Substitutions in an antibody Fv against an OmpR/PhoB-type domain

The target was an OmpR/PhoB-type domain-containing protein from unclassified Candidatus Peregrinibacteria, possibly a single domain of it: MDILDFKSFTLDLVSRKLFVSGKYIYLRNKEFSLLEYFIKNIGKVLSRTRILEEVWDRNILCPTNTVDVHVSSLRKKIKSCKNVDFIRTVPCVGYVFEKNY

The starting antibody Fv was: VH: DVQLKQSGPGLVQPSQSLSITCTVSGFSLTSYDVHWVRQSPGKGLEWLGVIWTGGSTHYNAAFISRLTISKDNSKSQVFFKMNSLQANDTGIYYCGRDTDYTALLYWGQGTSVTVSS VL: DIQMTQTTSSLSASLGDRVTISCRASQDILGFLNWYQQKPDGTVKLLIYYTSNLASGVPSRFSGSGSGTDYSLTISNLEQEDIATYFCQQDLAAPLTFGGGTKLEIK

Folding the sequences together gives this model.
């Protein structure tokens, strides 16, 4: 059983459950996959193209802003009970997930 | 052309089980989650649970003791089973496909279920 | 669980009217609010997702707004085909929960 604890939120990788300050927050399939990918790459700047290829299937027919929409959603869900920002925009490149204790 | 077609019995005896099959077309069950929702006169629309692309499930706590959702990806079928039905379980049961942006963009036609003694 | 409340269960309006349907959440849902239309034949259709985004194929006379706990659906220039029941639904937290619905009738 793999439970990841980031102080303000907890992610259970087996059950796919996100808890933010003890509240169970619903993750859509791609929101979970995106968060998991960020956590596996903590501190690494990930381009929008790299994120799209790794989280969505290689033969994707998604809107061009799909990554940005899902990152926006994740930011809000992770911050729902605490004002802690784990995902930083790197302008013209992509995003990075950082542990902010 | 996304479709979710539901089958299953319309009349169920009290304390019996309800089984519904949701057969999907126009998408793969390996790419999209499927949700179950019911509509009843007493409680309106209620979310029952979801089966994710990988096969794991999450159920509404009010139903977890008697609800099982499963699927067969190769047959494009999602299976809904609920045990111990009572009169207040009477209603219309829907399967629905989520999207990357929101839940339940596509809905099945509904299965009308009457629980009578 | 997050309760969703639509205090108006039934609404009557004339063709061409502007109609607003309200929805309140029992706690802040951060804009994770969807609107569905259920026609009299039971057919359900997504109208609005994430507060204000129109689903594909939905007429622009539908719009959504709100924040925090208070959300609304607006139908401008009401048409005959808009006779339906409208449900709000939150997808911030499980279980996903719906409002009680607002039935719209045309006079």
């Amino acid at each position: 059983m793999d439970i990841l604890d980031f102080k303000s939120f907890t992610l259970d990788l087996v059950s796919r459950k996100l808890f933010v300050s003890g509240k169970y927050i619903y993750l859509r399939n791609k929101e979970f996959s995106l968060l998991e990918y960020f956590i596996k790459n903590i501190g690494k700047v990930l381009s929008r193209t790299r994120i799209l290829e790794e989280v969505w299937d290689r033969n994707i027919l998604c809107p061009t802003n799909t990554v940005d929409v899902h990152v926006s959603s994740l930011r809000k869900k992770i911050k729902s009970c605490k004002n802690v920002d784990f995902i930083r925009t790197v302008p013209c490149v992509g995003y990075v997930f950082e542990k902010n204790y | 052309d996304v479709q979710l077609k539901q089958s299953g019995p319309g009349l169920v005896q009290p304390s019996q089980s309800l089984s519904i099959t949701c057969t999907v077309s126009g998408f793969s069950l390996t790419s999209y989650d499927v949700h179950w929702v019911r509509q009843s006169p007493g409680k309106g629309l209620e979310w029952l649970g979801v089966i994710w692309t990988g096969g794991s499930t999450h159920y509404n706590a009010a139903f977890i003791s008697r609800l099982t959702i499963s699927k067969d990806n190769s047959k494009s079928q999602v299976f809904f089973k609920m045990n111990s039905l009572q009169a207040n379980d009477t209603g219309i049961y829907y399967c629905g496909r989520d999207t990357d942006y929101t839940a339940l963009l596509y809905w099945g036609q509904g299965t009308s279920v009457t629980v009578s003694s | 669980d997050i309760q969703m409340t639509q205090t108006t269960s039934s609404l009557s309006a004339s063709l061409g009217d502007r109609v607003t349907i309200s929805c309140r959440a029992s706690q802040d849902i951060l804009g994770f609010l969807n609107w569905y239309q259920q026609k009299p034949d039971g057919t359900v259709k997504l109208l609005i997702y994430y507060t204000s985004n129109l689903a594909s194929g939905v007429p622009s006379r539908f719009s959504g707004s709100g924040s925090g706990t208070d959300y609304s659906l607006t139908i401008s220039n009401l048409e005959q085909e808009d006779i339906a029941t409208y449900f709000c639904q939150q997808d911030l937290a499980a279980p996903l929960t719906f409002g009680g619905g607002t039935k719209l009738e045309i006079k």

The site combined a run of target loop residues, including Tyr24, Ile25, Tyr26 and Arg28, with strand residue Arg16 and helical positions such as Asn29, His70, Lys76 and Lys77. Antibody residues are marked VH or VL and numbered sequentially along each chain. All structures and binding effects described here were predicted by computation, and none was measured.

1. The first candidate, VL L30Q/F32Y, ranked far worse than the starting design and gave no reliable model of the complex. In CDR-L1, VL Leu30 had rested on target Ser80, and VL Phe32 on target Ser73, Lys76 and Lys77. Both substitutions added polarity to these packing contacts, but their effects could not be separated.

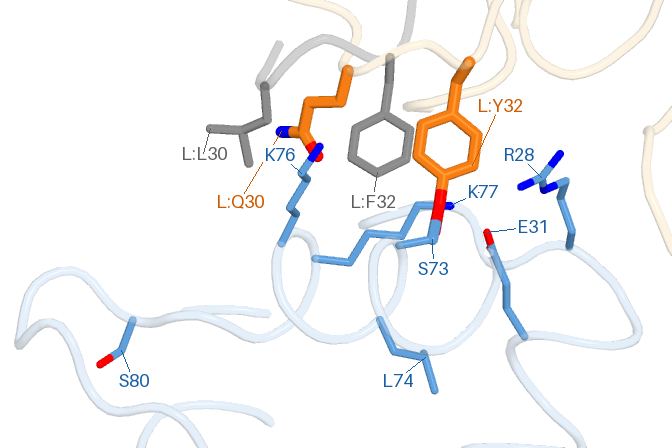
VL L30Q/F32Y near target Ser73, Lys76, Lys77 and Ser80, with old side chains gray, new ones orange and target residues blue. These views use one predicted model apiece and draw its polar contacts as dashes; only those that persist from model to model count as bonds in the text.

2. VH T99Y, in CDR-H3, ranked worse, and its position on the target was uncertain. The threonine had only grazed target Arg28, so its contacts offered little explanation.

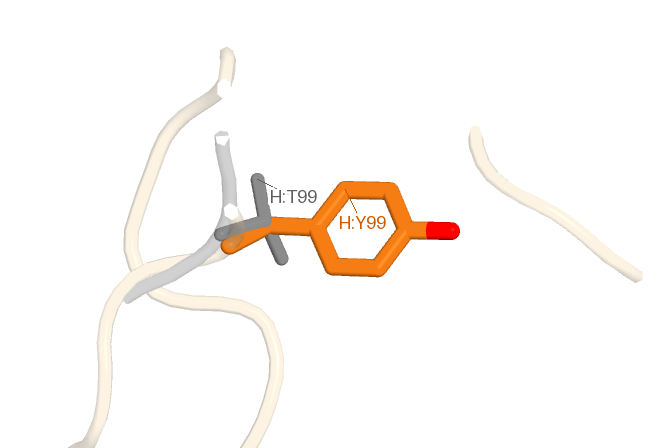
VH T99Y, with no target residue close enough to be drawn.

3. With VH H58E/Y101W, the ranking became far worse and no dependable complex emerged. VH His58 in CDR-H2 had packed against target Tyr24. VH Tyr101 in CDR-H3 had lain against target Pro63 and Val69, hydrogen-bonding to Thr66 and, through backbone, to Arg28. Glutamate removed a ring, while tryptophan added bulk and lacked the hydroxyl; either could have been costly.

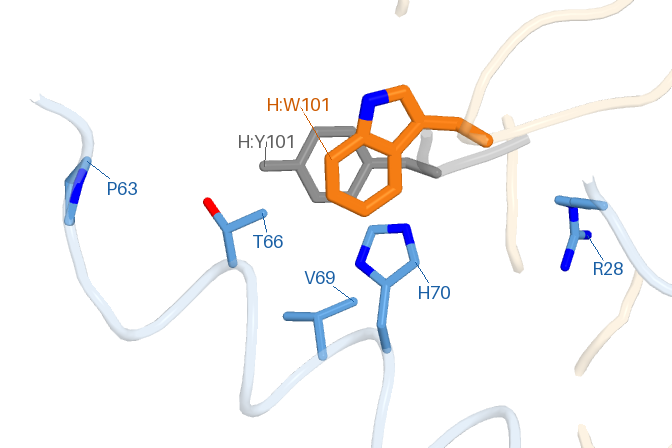
VH Y101W beside target Arg28, Pro63, Thr66, Val69 and His70.

4. The pair VH T53Y/VL A93P also ranked far worse and could not be placed with confidence. VH Thr53 in CDR-H2 had hydrogen-bonded to target Asn29, while VL Ala93 in CDR-L3 had brushed target Tyr24, Ile25 and Tyr26. Tyrosine may have been too long for that bond, or proline may have distorted its loop.

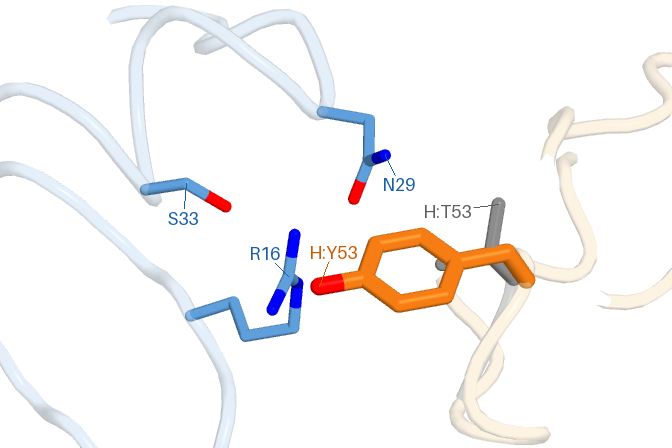
VH T53Y laid onto the earlier design's pose, near target Arg16, Asn29 and Ser33.

5. VL L92S ranked worse, leaving the binding mode unresolved. This CDR-L3 leucine had packed against target Ile25 and shared a main-chain hydrogen bond with target Tyr26. Serine has the same backbone, so the loss of nonpolar surface was the likelier cause.

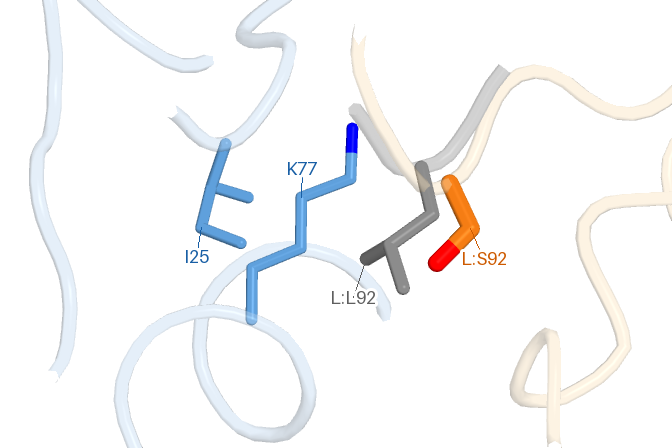
VL L92S beside target Ile25 and Lys77.

6. A far worse ranking followed VH W52T, again without a trustworthy complex. The CDR-H2 tryptophan had lain against target Arg16. An indole ring offers arginine a broad face, which a small threonine probably could not replace.

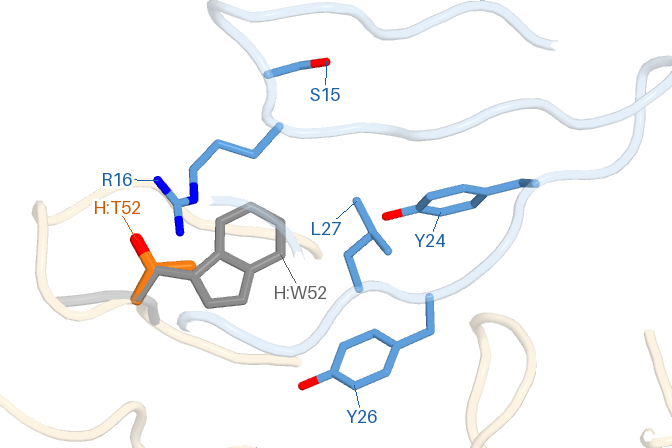
VH W52T laid onto the earlier design's pose, near target Ser15, Arg16, Tyr24 and Tyr26.

7. VL F32Y/A94W ranked far worse and found no clear placement. VL Phe32 had covered target Ser73, Lys76 and Lys77, and VL Ala94 in CDR-L3 had packed against target Tyr24. Tryptophan might have crowded that contact, but F32Y, shared with candidate 1, was also suspect.

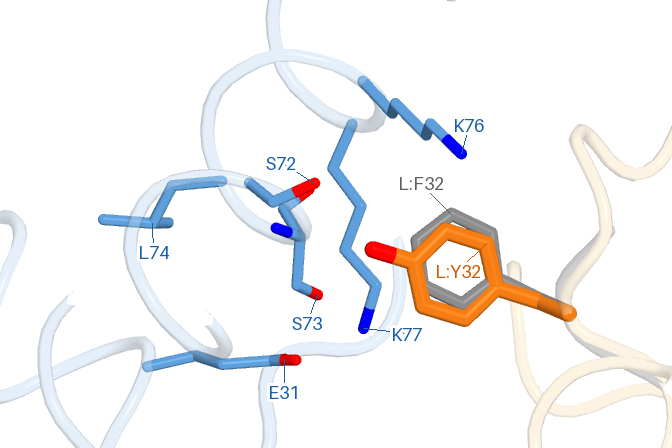
VL F32Y laid onto the earlier design's pose, near target Ser73, Lys76 and Lys77.

8. VH D100H, in CDR-H3, ranked far better and became the current lead. Aspartate had made backbone hydrogen bonds to target Arg28 and His70 and another bond to Trp56; histidine kept only the one to His70. Elsewhere, VH Asp33 gained a hydrogen bond to target Asn29 and VH Trp52 gained packing on target Arg28 and Asn29, while VH His35 stopped packing on target Tyr26. The gain may have come from this resettling, since the histidine's own contacts did not explain it.

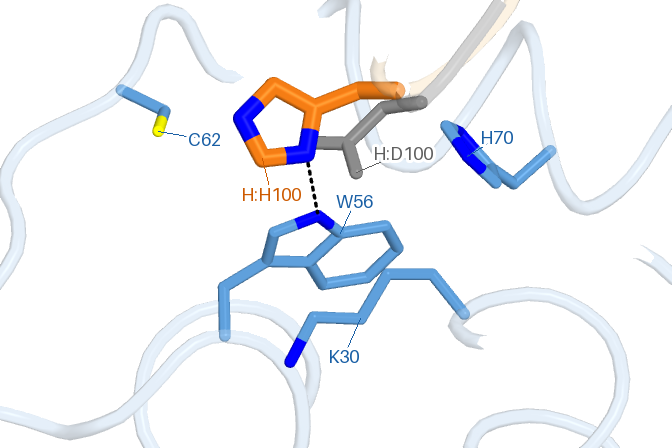
VH D100H among target Lys30, Trp56, Cys62 and His70.

9. Against the current lead, VL L96A ranked far worse, with no convincing complex. The CDR-L3 leucine had supported target Tyr26, and alanine was presumably too short to reach the ring.

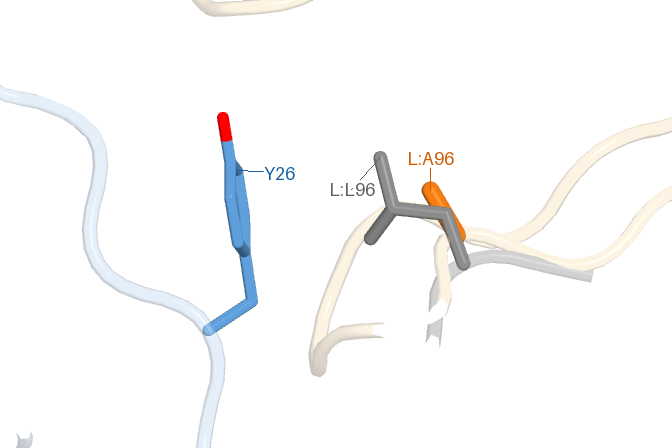
VL L96A laid onto the earlier design's pose, beside target Tyr26.

10. Combining VH W52L with VL A94E gave a far worse ranking and an uncertain placement. VH Trp52 had been touching target Arg16, Arg28, Asn29 and Phe32, while VL Ala94 had packed on target Tyr24 and shared a main-chain hydrogen bond with it. Losing the indole or putting charge against Tyr24 could each have contributed.

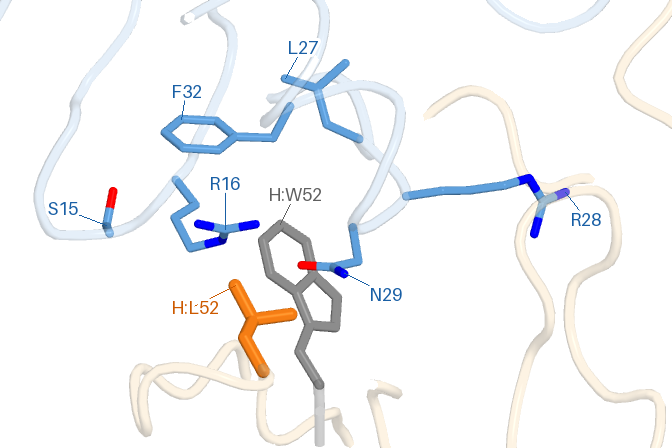
VH W52L near target Arg16, Arg28, Asn29 and Phe32.

11. VL Q27E/A94M ranked better and was carried forward with VH His100. VL Gln27 in CDR-L1 had scarcely reached target Lys23, whereas glutamate formed a salt bridge with it. VL Met94 kept the contacts with target Tyr24 and extended its flexible, nonpolar side chain to Tyr26. VH His35 and Trp52 also packed on target Tyr26, and VH Asp33 paired with target Arg16, although the contacts gained in candidate 8 disappeared. Either substitution could have supplied the benefit.

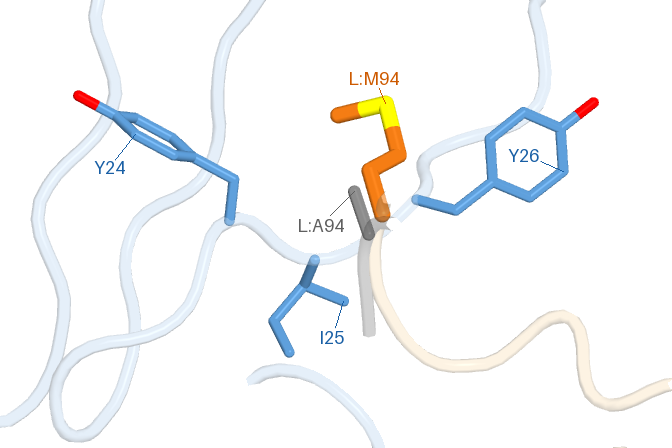
VL A94M beside target Tyr24, Ile25 and Tyr26.

12. Adding VH S31Y/G54R produced a better-ranked candidate, which became the current lead. In CDR-H1, VH Ser31 had only skimmed target Asn29, while tyrosine packed against target Asp57. In CDR-H2, VH Gly54 had made no lasting contact, while arginine lay against target Phe32 and formed a salt bridge with Glu36. The longer side chains apparently widened the interface.

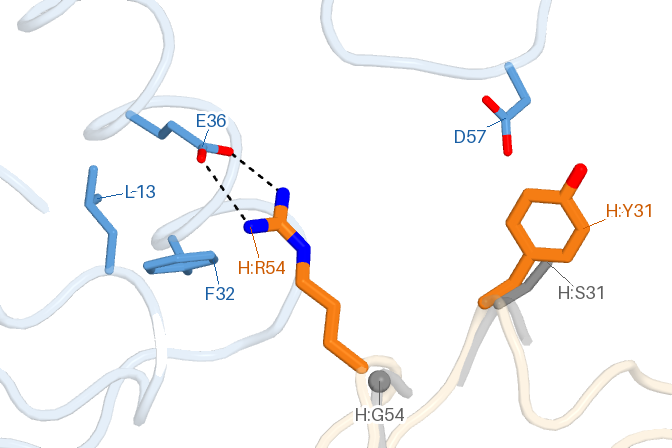
VH S31Y/G54R near target Leu13, Phe32, Glu36 and Asp57.

13. VH Y31H/W52L ranked worse than the current lead. VH His31 exchanged packing on target Asp57 for a backbone hydrogen bond to Asn29. VH Leu52 still touched target Arg16 but lacked tryptophan's packing on Tyr26 and its bond to the Ser15 backbone. VH Arg54 also left target Phe32, and VL Asp91 left target Tyr26. New contacts from VH Asp33 to target Tyr26 and VH His58 to target Lys17 apparently did not compensate.

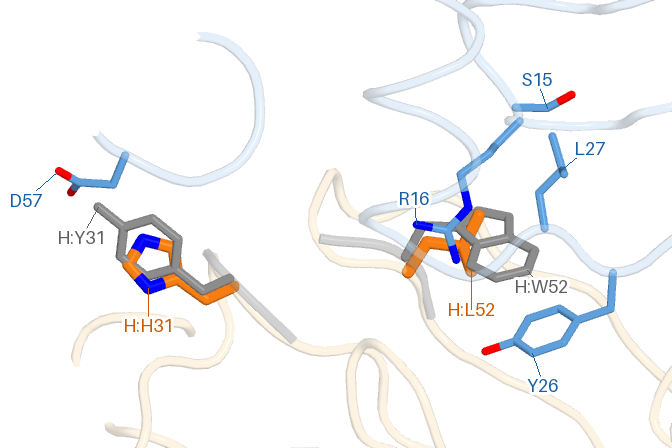
VH Y31H/W52L near target Ser15, Arg16, Tyr26 and Asp57.

14. The ranking was also worse for VH S56N/VL F32Y. VH Ser56 in CDR-H2 had packed on target Ser15 and hydrogen-bonded to the Val14 backbone. Asparagine bonded to the target Ser15 backbone instead, and VH Trp52 lost its own bond there. VL Tyr32 kept the packing on target Lys76 and Lys77 and added hydrogen bonds to Ser73. Tyrosine could therefore fit, yet every candidate carrying it had ranked worse, always alongside another substitution.

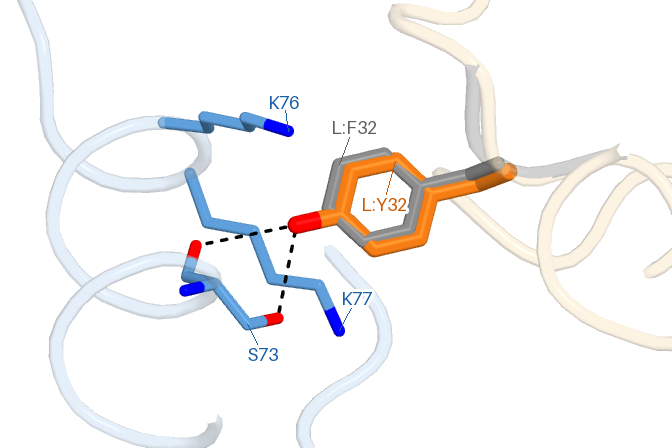
VL F32Y beside target Ser73, Lys76 and Lys77.

15. VH T102D, in CDR-H3, ranked far worse and yielded no reliable complex. Threonine had made a backbone hydrogen bond to target Arg28. Although aspartate can pair with arginine, here it may have unsettled the loop or been costly to bury.

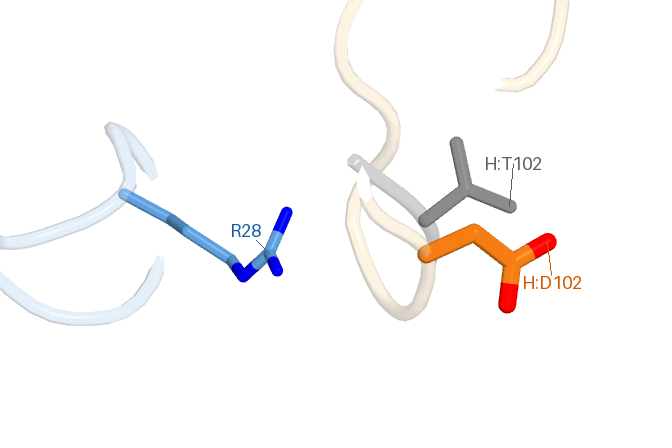
VH T102D beside target Arg28.

16. VH Y31S/H100D restored two starting residues and ranked about the same, so the current lead stayed. VH Ser31 traded packing on target Asp57 for a backbone bond to Asn29. VH Asp100 kept the backbone bonds that histidine now made to target Arg28 and His70, lost packing on Lys30, bonded to Trp56 and packed on His70. VH Ala103 gained contact with target Tyr26, while VH Thr53 and Thr102 lost their hydrogen bonds. The earlier advantage of VH His100 may have depended on context, or the two substitutions may have offset each other.

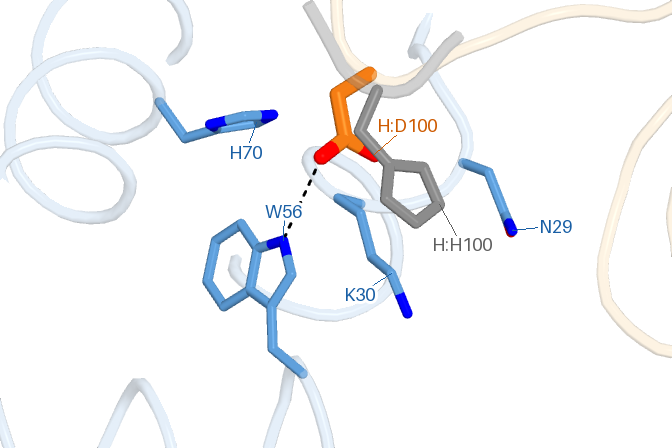
VH H100D among target Asn29, Lys30, Trp56 and His70.

17. VL L92K ranked far worse, with no well-defined placement. Lysine replaced the leucine packed on target Ile25 and brought positive charge to a lysine-rich surface. Together with L92S, this suggested that the position needed a nonpolar side chain.

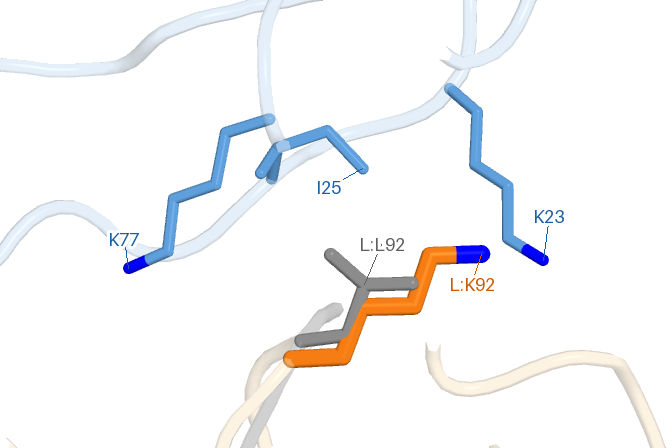
VL L92K near target Lys23, Ile25 and Lys77.

The best design was candidate 12, carrying VH S31Y/G54R/D100H and VL Q27E/A94M. It ranked far better than the start and had a confidently predicted interface.

Its sequence was: VH: DVQLKQSGPGLVQPSQSLSITCTVSGFSLTYYDVHWVRQSPGKGLEWLGVIWTRGSTHYNAAFISRLTISKDNSKSQVFFKMNSLQANDTGIYYCGRDTHYTALLYWGQGTSVTVSS VL: DIQMTQTTSSLSASLGDRVTISCRASEDILGFLNWYQQKPDGTVKLLIYYTSNLASGVPSRFSGSGSGTDYSLTISNLEQEDIATYFCQQDLAMPLTFGGGTKLEIK

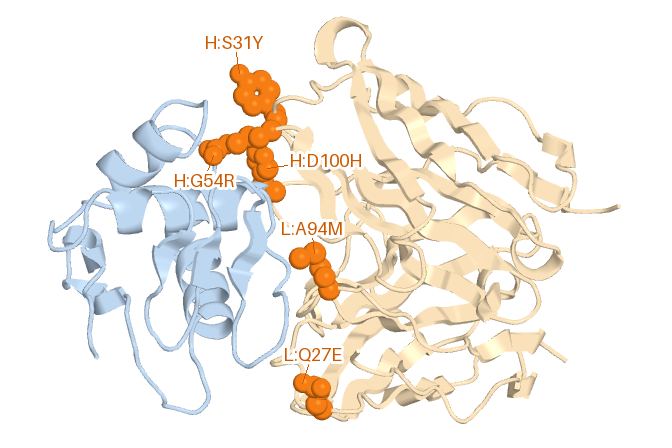
The final complex, with the target pale blue, the binder pale orange and side chains that differ from the start as orange spheres.

The predictions favored nonpolar packing around target Tyr24, Ile25 and Tyr26, supplied by VL Leu92, Met94 and Leu96 and reinforced by main-chain hydrogen bonds. They also favored a large aromatic at VH 52 against target Arg16 and Tyr26, with VH Tyr101 and Thr102 retained beside target Arg28 and VL Phe32 against target Lys76 and Lys77. Complementary charges, VL Glu27 for target Lys23 and VH Arg54 for target Glu36, accompanied gains, though neither was tested alone. VH His100 gave a large gain on its own, but it and VH Tyr31 later proved replaceable as a pair.

On the same predictions, the substitutions to avoid were those that shrank VH Trp52 or VL Leu96, made VL 92 polar or charged, or put tyrosine at VH 99 or aspartate at VH 102.